The target is a winged helix-turn-helix transcriptional regulator from Pelagibius, and the sequence shown may be only one domain of it. Proteins of this family typically bind DNA to control transcription.

Target sequence: MIENEIFRALGDPTRRTIFEKLAAGGMNASALRDGMEISQPAMSQHLSVLRNARLVREERQGRFVNYEVDPQGLALIARWLAKYRAYWPARIDALKIMLKDMDQ

The starting design is a minibinder of 88 residues, built from a set of strands followed by a helix.

Starting design: EKKEKAYVPFIFEDENGNKIELAFPVENAEVTEYTNKHGWTLVLIINDEFTYLQVASKKYKEVFLFVAEKDDKEIIKLFDEVSEIMKQ

Structure prediction before any mutation:
């Protein structure tokens, strides 16, 4: 359920751009729009989708709202991936084969 | 010195089958990174919530990713084994 929301939120190129900007540093919505051809309501909608997916979070600073990447989003992805540990032996074997061939 | 940032790459497919890589910033992380003479890169990231190990080559277009919760001994053992192979 939550992983579907994360993948849906990041399926949009505009939202990926917003996420990458915030990954480089937290900023408010006006700064995010700088260099992007989207309206303030569209930016607000994109940020709402990213926030609901736990990919970004808000921090109020006085009368302004800053956005930043939410560490909870990555932790959720990590816990989801950890459930598939049964696939590790096959992946480890494949890795070691490729590493033994790396100089050829 | 500048403030150190650590990023965890996460690779997924979009609706058209294209692989997309996004870098997630991590806080309070220990980062070990090594690239050998054959262009393979080994990255180990440990923080309060998870242990992340990536082994990748742009030359061969391969990415191997292992993620577990904090204090996972199997990932650390794998890191040690891969590091030894990569240094030979």
């Amino acid at each position: 359920m939550i992983e579907n929301e994360i993948f849906r939120a990041l399926g949009d190129p505009t939202r990926r751009t917003i996420f990458e900007k915030l990954a480089a540093g937290g900023m408010n919505a006006s700064a995010l729009r700088d260099g992007m051809e989207i309206s303030q309501p569209a930016m607000s909608q994109h940020l709402s989708v990213l926030r609901n997916a736990r990919l970004v979070r808000e921090e109020r600073q006085g009368r302004f709202v800053n956005y930043e990447v939410d560490p909870q989003g990555l932790a959720l992805i990590a816990r989801w991936l950890a459930k598939y540990r049964a696939y590790w032996p096959a992946r480890i074997d494949a890795l070691k084969i490729m590493l033994k061939d790396m100089d050829q | 010195e500048k403030k150190e940032k650590a990023y965890v790459p996460f690779i997924f497919e979009d609706e058209n089958g294209n692989k997309i890589e996004l870098a997630f910033p991590v806080e309070n992380a220990e980062v070990t990174e090594y690239t050998n003479k054959h262009g393979w890169t080994l990255v180990l990231i440990i923080n309060d919530e998870f242990t992340y190990l990536q082994v990748a080559s742009k030359k061969y277009k391969e990415v191997f990713l292992f993620v577990a919760e904090k204090d996972d001994k199997e990932i650390i053992k794998l890191f040690d084994e891969v590091s030894e192979i990569m240094k030979q």

All structures and binding outcomes here come from computation; none has been measured.

In the starting model, the binder lays its strands across helices of the target. On strands 1 and 2, Phe10, Phe12, Leu22 and Phe24 cover a greasy patch that includes target Phe7, Leu10, Phe19 and Ile77. On strands 4 and 6, Trp40, Phe64 and Phe66 cover a second patch around target Trp88, Leu95 and Met98. Charged residues work at the edge: binder Asp72 and Glu74 form salt bridges with target Arg85, and binder Glu81 forms one with target Lys96. Each design below is compared with the incumbent, the best design so far.

## Design 1: Lys5Val + Ala68Leu

This design combines Lys5Val, in a loop near the start of the binder, with Ala68Leu on strand 6. Predicted affinity is lower, and the starting design remains the incumbent. Lys5 makes a side-chain hydrogen bond to the backbone of target Ala24, whereas Val5 keeps no lasting contact. Leu68 still rests against target Trp88 and adds Arg85, but binder Glu74 lets go of Trp88. Losing the lysine's hydrogen bond may contribute, since valine's side chain cannot form one; the pair is not tested separately.

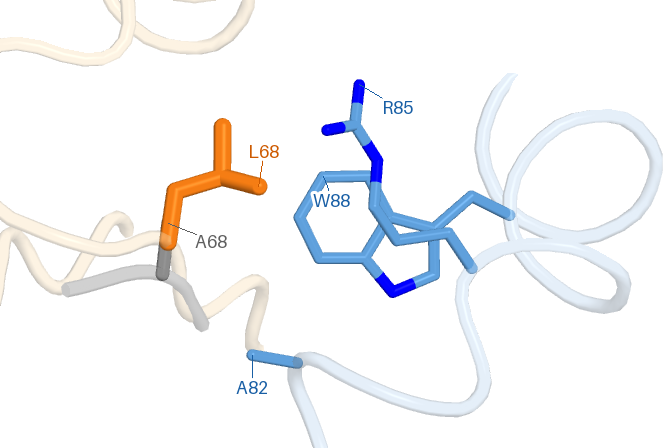
Close-up of Ala68Leu with target Ala82, Arg85 and Trp88; the old side chain is gray, the new one orange and the target's residues blue. Here and below, any dashes link polar atoms that lie close in one sampled model; some don't hold up in repeat predictions, and the text doesn't count them.

## Design 2: Leu65Trp + Ala68Arg

Both replacements, Leu65Trp and Ala68Arg, fall on strand 6. The result is a predicted loss, and neither is kept. In the incumbent, Leu65 only grazes target Leu81, while Ala68 sits against target Trp88. The model cannot place the new complex with confidence, so there are no reliable new contacts to compare. The cause therefore stays open, as does the share each replacement has in it.

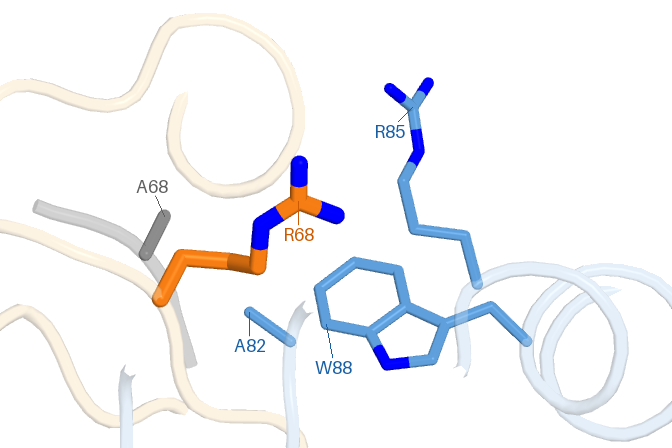
Close-up of Ala68Arg with target Ala82, Arg85 and Trp88.

## Design 3: Leu22Ile

Leu22Ile changes a strand 2 residue that faces target Leu10, Phe19 and Glu20. Predicted affinity is far higher, so Ile22 is carried forward and this design becomes the incumbent. The isoleucine keeps Leu10 and Phe19 and exchanges Glu20 for target Arg16. Elsewhere, binder Tyr52 gains contact with target Leu74. The two side chains are equally greasy and similar in size, so the difference in their branching may matter here, though the modest contact changes do not explain so large a gain.

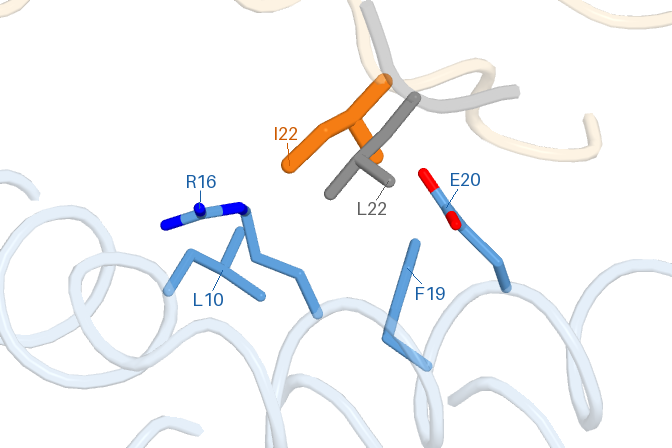
Close-up of Leu22Ile with target Leu10, Arg16, Phe19 and Glu20.

## Design 4: Ala23Gln + Phe50Tyr

Here Ala23Gln on strand 2 is paired with Phe50Tyr on strand 5. Predicted affinity is lower than the incumbent's, and both replacements are dropped. Residue 23 of the binder only grazes target Phe19 and Ala23, before and after the change. Phe50 lies against target Ala75, Ala78 and Arg79; Tyr50 holds the last two but loses Ala75. Binder His38 gains a hydrogen bond to the backbone of target Met102, without rescuing the prediction. The lost alanine contact may play a part, but the two replacements cannot be told apart.

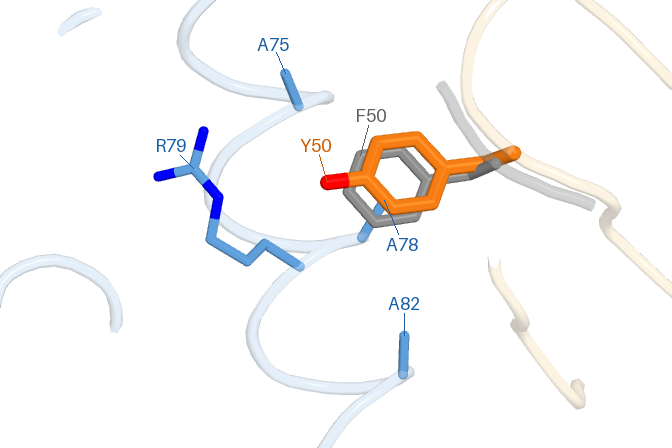
Close-up of Phe50Tyr with target Ala75, Ala78, Arg79 and Ala82.

## Design 5: Ile22Leu + Val63Pro

Ile22Leu restores the starting residue on strand 2, and Val63Pro alters strand 6. There is a large predicted loss, leaving the incumbent in place. Leu22 returns to its earlier neighbors, target Leu10, Phe19 and Glu20, giving up Arg16. At position 63, the backbone hydrogen bond to target Arg91 disappears, and Pro63 merely grazes that arginine. Binder Phe50, Tyr52 and Glu62 each lose a contact too, while Glu74 gains one with Arg85. The missing backbone hydrogen bond probably hurts, yet the return to leucine may hurt as well, and this pair does not separate them.

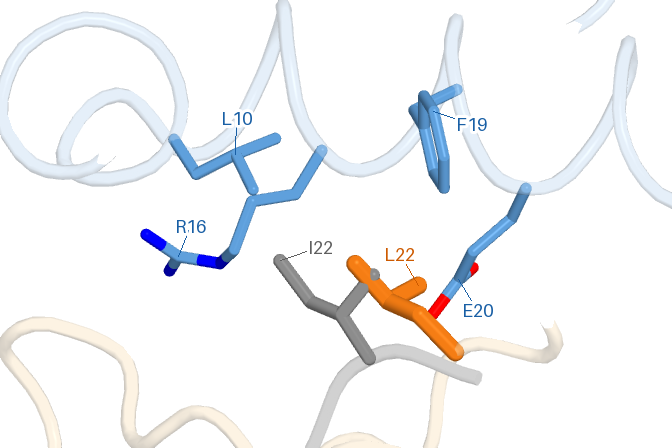
Close-up of Ile22Leu with target Leu10, Arg16, Phe19 and Glu20.

## Design 6: Pro25Trp + Tyr52Asn

Pro25Trp sits on strand 2 and Tyr52Asn on strand 5. Predicted affinity is far lower, and the incumbent stands. Pro25 touches target Ala23 and Val69; the much larger Trp25 retains only Ala23. Tyr52 covers target Leu74 and Ala78, and Asn52 holds neither. The damage spreads, with binder Tyr7 losing its hydrogen bond to the backbone of target Ala23, although His38 gains one to the backbone of Met102. Asparagine is small and polar, so it is likely a poor stand-in for tyrosine against leucine and alanine, but the tryptophan may share the blame.

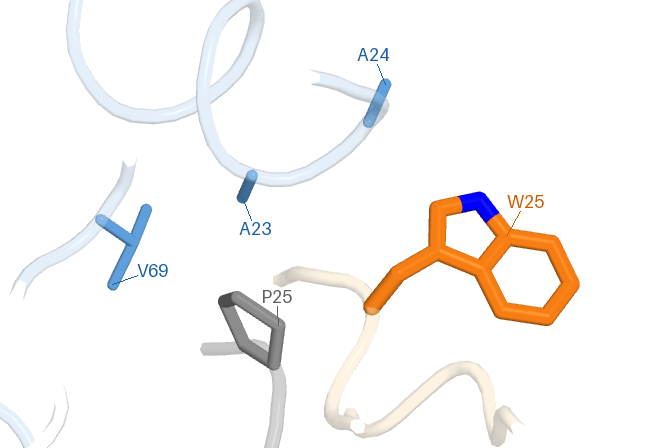
Close-up of Pro25Trp with target Ala23, Ala24 and Val69.

## Design 7: Tyr7Val + Phe12Leu

Two aromatic residues on strand 1 become aliphatic: Tyr7Val and Phe12Leu. A predicted loss follows, and nothing is carried forward. Tyr7 both rests on target Ala23 and hydrogen-bonds to its backbone, whereas Val7 just grazes it. Phe12 lies on target Phe7 and Leu10; Leu12 keeps Phe7 but trades Leu10 for Trp80. Binder Phe24 picks up target Val69 and Gly73 while losing Leu55, and Ile20 loses Arg16. Valine has no polar group to replace tyrosine's hydrogen bond, a plausible part of the loss, though Phe12Leu could contribute too.

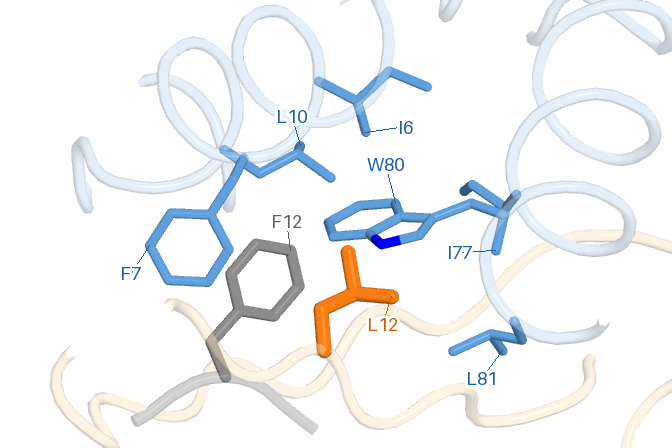
Close-up of Phe12Leu with target Ile6, Phe7, Leu10, Ile77, Trp80 and Leu81.

## Design 8: Tyr7Phe

Tyr7Phe revisits strand 1 with a single replacement that keeps the aromatic ring and removes only the hydroxyl. Predicted affinity is again lower, so Tyr7 stays in the incumbent. Phe7 still lies against target Ala23, but the hydrogen bond to that residue's backbone is gone. Binder His38 gains a hydrogen bond to the backbone of target Met102, which does not make up the difference. With the ring preserved, the lost hydrogen bond is the likeliest reason.

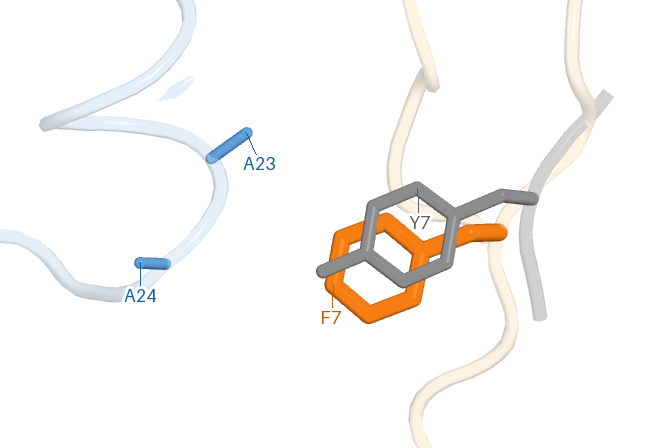
Close-up of Tyr7Phe with target Ala23 and Ala24.

## Design 9: Tyr60Trp + Leu78Ile

The replacements are Tyr60Trp, in a loop, and Leu78Ile, on helix 1. Predicted affinity is essentially unchanged, and the incumbent is retained. Both Tyr60 and Trp60 rest against target Met98, but the tryptophan gives up a hydrogen bond to the backbone of Asp101. Ile78 keeps Leu78's contact with target Ile92 and adds Trp88. Binder His38 loses Asp103. The gain and the losses may roughly cancel, though the pair cannot show whether either replacement is neutral alone.

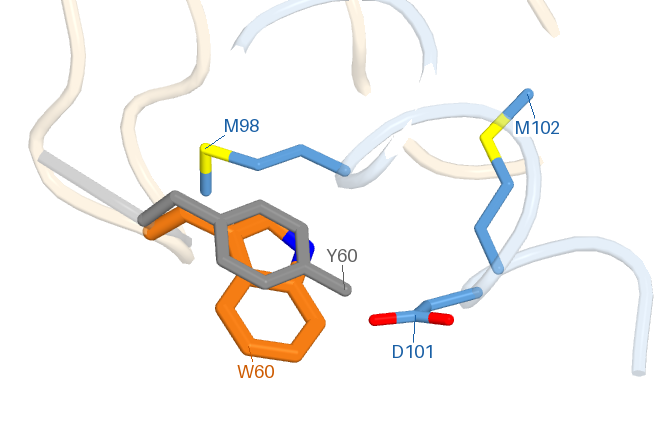
Close-up of Tyr60Trp with target Met98, Asp101 and Met102.

## Design 10: Phe24Pro + Ile75Leu

Phe24Pro falls on strand 2 and Ile75Leu on helix 1. The predicted loss is large, and both are rejected. Phe24 is a central contact in the incumbent, reaching target Phe19, Leu55, Leu74 and Ile77, while Ile75 sits against Trp88. No trustworthy placement of the new complex emerges, so its contacts cannot be read. Proline offers less greasy surface than phenylalanine and has no aromatic ring, which may leave this patch poorly covered; the part played by Ile75Leu is unknown.

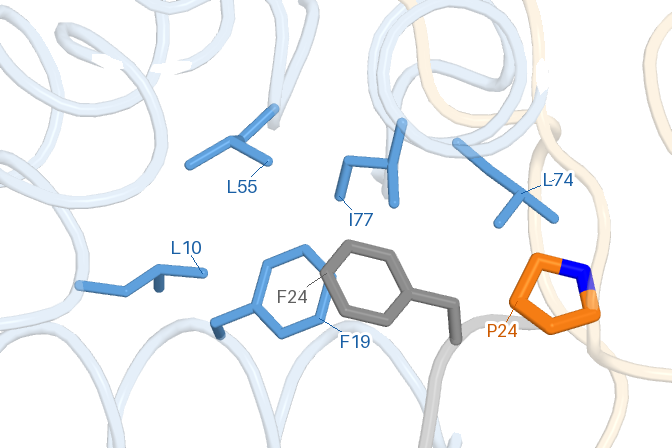
Close-up of Phe24Pro, with the variant laid onto the earlier design's pose, and target Leu10, Phe19, Leu55, Leu74 and Ile77.

## Design 11: Ile20Val

Ile20Val trims a strand 2 side chain that lies against target Arg16. Predicted affinity is higher; Val20 joins Ile22 in the new incumbent. The valine touches the same arginine, and no other contact changes. Valine is slightly smaller and equally nonpolar, so it evidently suffices here in the model, but the contacts do not show why it does better.

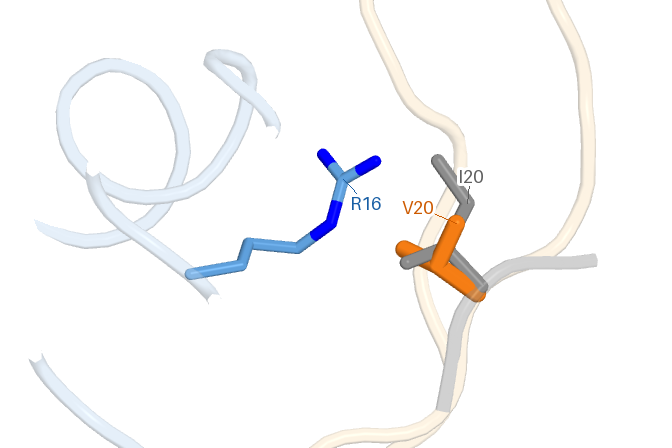
Close-up of Ile20Val with target Arg16.

## Design 12: Met86Leu

Met86Leu lies near the end of helix 1. It leaves predicted affinity about level, and the incumbent keeps its methionine. Met86 grazes target Leu99 and Met102, while Leu86 settles more firmly on Met102 alone. A salt bridge also appears between binder Glu49 and target Arg79. One greasy side chain replaces another at a lightly used position, which fits the lack of change.

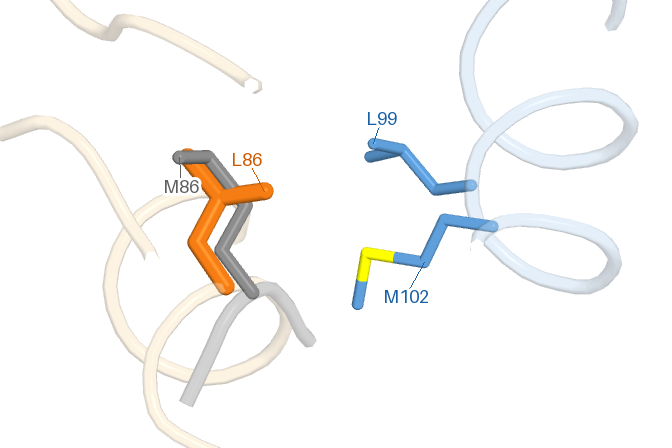
Close-up of Met86Leu with target Leu99 and Met102.

## Design 13: Gln88His

Gln88His changes the binder's last residue, in a loop beyond helix 1. Predicted affinity hardly moves, and Gln88 remains. The glutamine has no lasting contact with the target, and His88 only grazes Met102 and Asp103. So slight an engagement would be expected to count for little.

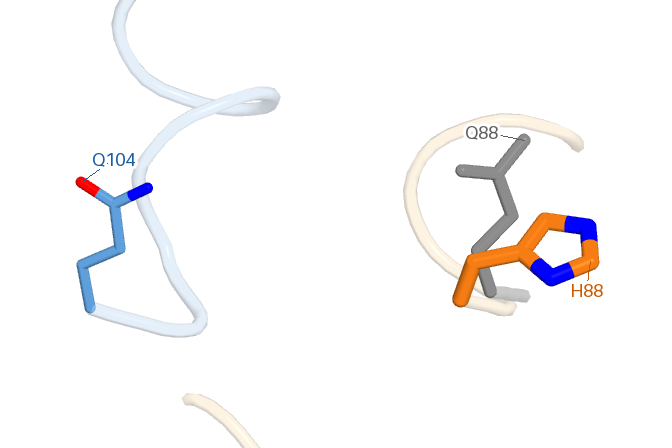
Close-up of Gln88His with target Gln104.

## Design 14: Glu4Arg + His38Tyr

Two loop residues change, through Glu4Arg and His38Tyr. There is a predicted gain, and both replacements enter the incumbent alongside Val20 and Ile22. Residue 4 has no lasting contact with the target as either glutamate or arginine. Tyr38 rests on target Met102 and Asp103, just as His38 does. Binder Glu49 gains a salt bridge with target Arg79, while Val26 loses Leu74 and Ala68 loses Trp88. Tyrosine's larger aromatic side chain may cover Met102 better, but the gain belongs to the pair.

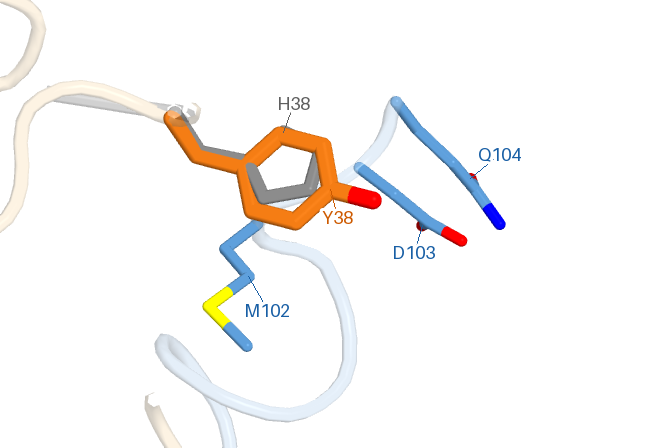
Close-up of His38Tyr with target Met102, Asp103 and Gln104.

## Design 15: Ala23Pro

Ala23Pro returns to strand 2, this time alone. Predicted affinity is lower, and the incumbent keeps Ala23. The alanine grazes target Phe19 and Ala23, whereas Pro23 lies against Glu20. On helix 1, binder Ile85 loses its contact with target Lys96. The nonpolar proline may gain little beside a charged glutamate, though the contacts give no firm explanation.

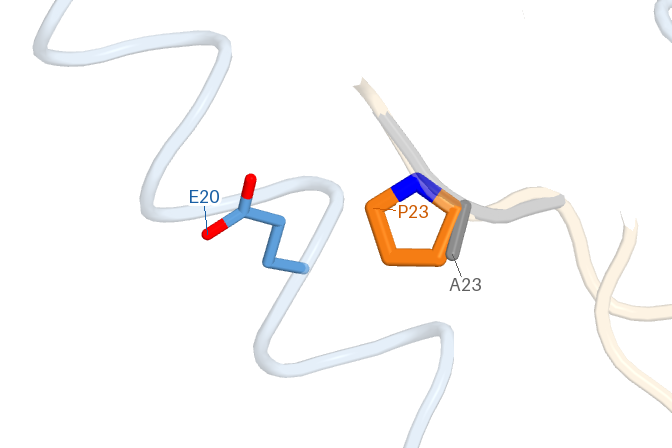
Close-up of Ala23Pro with target Glu20.

## Design 16: Tyr52Gln

Tyr52Gln tests the strand 5 tyrosine on its own. Predicted affinity falls far below the incumbent's, so Tyr52 stays. The tyrosine covers target Leu74 and Ala78; Gln52 has no lasting contact with either. Nearby, binder Phe50 loses Ala75 and Arg79, although Ala68 regains Trp88. A polar, nonaromatic side chain probably cannot replace tyrosine on this greasy surface.

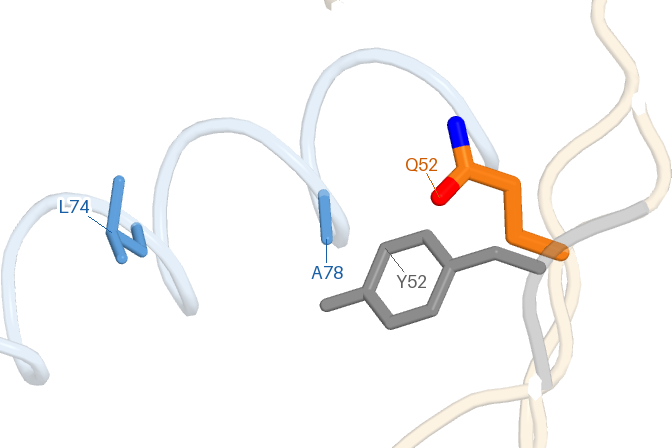
Close-up of Tyr52Gln with target Leu74 and Ala78.

## Design 17: Glu74Trp

Glu74Trp replaces an acidic residue on helix 1 with a large aromatic one. The predicted loss is large, and Glu74 is retained. Glu74 forms a salt bridge with target Arg85. Trp74 lies against both Arg85 and Trp88, but it carries no charge to pair with the arginine. Binder Trp40 loses Leu95 and Ile75 loses Trp88, while Phe66 gains Leu95. Losing the salt bridge likely outweighs the added aromatic contact.

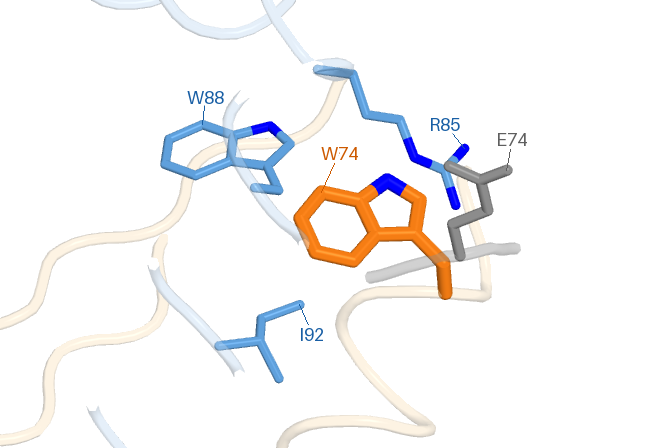
Close-up of Glu74Trp with target Arg85, Trp88 and Ile92.

## The final design

The best design overall is design 14, which carries Glu4Arg, Ile20Val, Leu22Ile and His38Tyr. Its predicted affinity is far higher than that of the starting design.

Final design: EKKRKAYVPFIFEDENGNKVEIAFPVENAEVTEYTNKYGWTLVLIINDEFTYLQVASKKYKEVFLFVAEKDDKEIIKLFDEVSEIMKQ

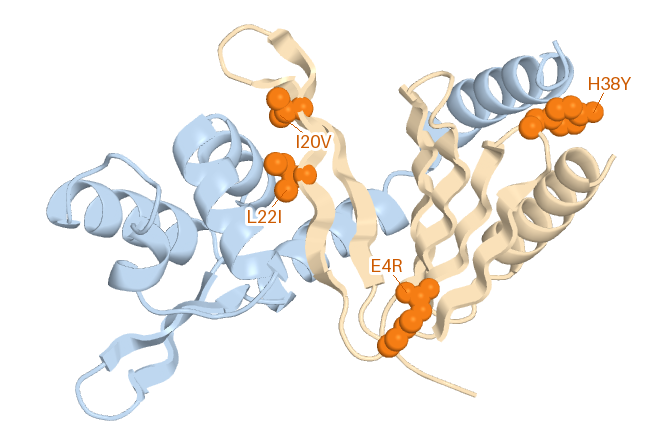
The whole final complex, with the target in pale blue, the binder in pale orange and the side chains that differ from the start as orange spheres.

## What this target wants from a binder

The predictions favor a broad nonpolar face with a few well-placed polar contacts. On strand 2, isoleucine at 22 and valine at 20 suit the surface around target Arg16 and Phe19, and Phe24 fills the patch between Phe19, Leu74 and Ile77. Tyr52 is best left aromatic: asparagine, in a pair, and glutamine, alone, both lose target Leu74 and Ala78 and come with large predicted losses. Ala23 is best left alone, since neither glutamine, in a pair, nor proline, alone, helps.

Polar partners matter where they meet the target precisely. Tyr7 needs its hydroxyl as well as its ring, and Glu74 needs its negative charge opposite target Arg85. Keeping Lys5 and the backbone hydrogen bond at Val63 also looks prudent, though both were changed only in pairs. Tyrosine at 38 is favored near target Met102, with the same caveat because it arrives with Glu4Arg. Positions 86 and 88 appear tolerant of the single replacements tried.

The changes to avoid are polar side chains in place of Tyr52, loss of the charge at Glu74, and, more tentatively, proline at positions 24 and 63. One feature of the final model remains unexplored: binder Glu15 sits close to target Asp12, and two negative charges there would be expected to repel.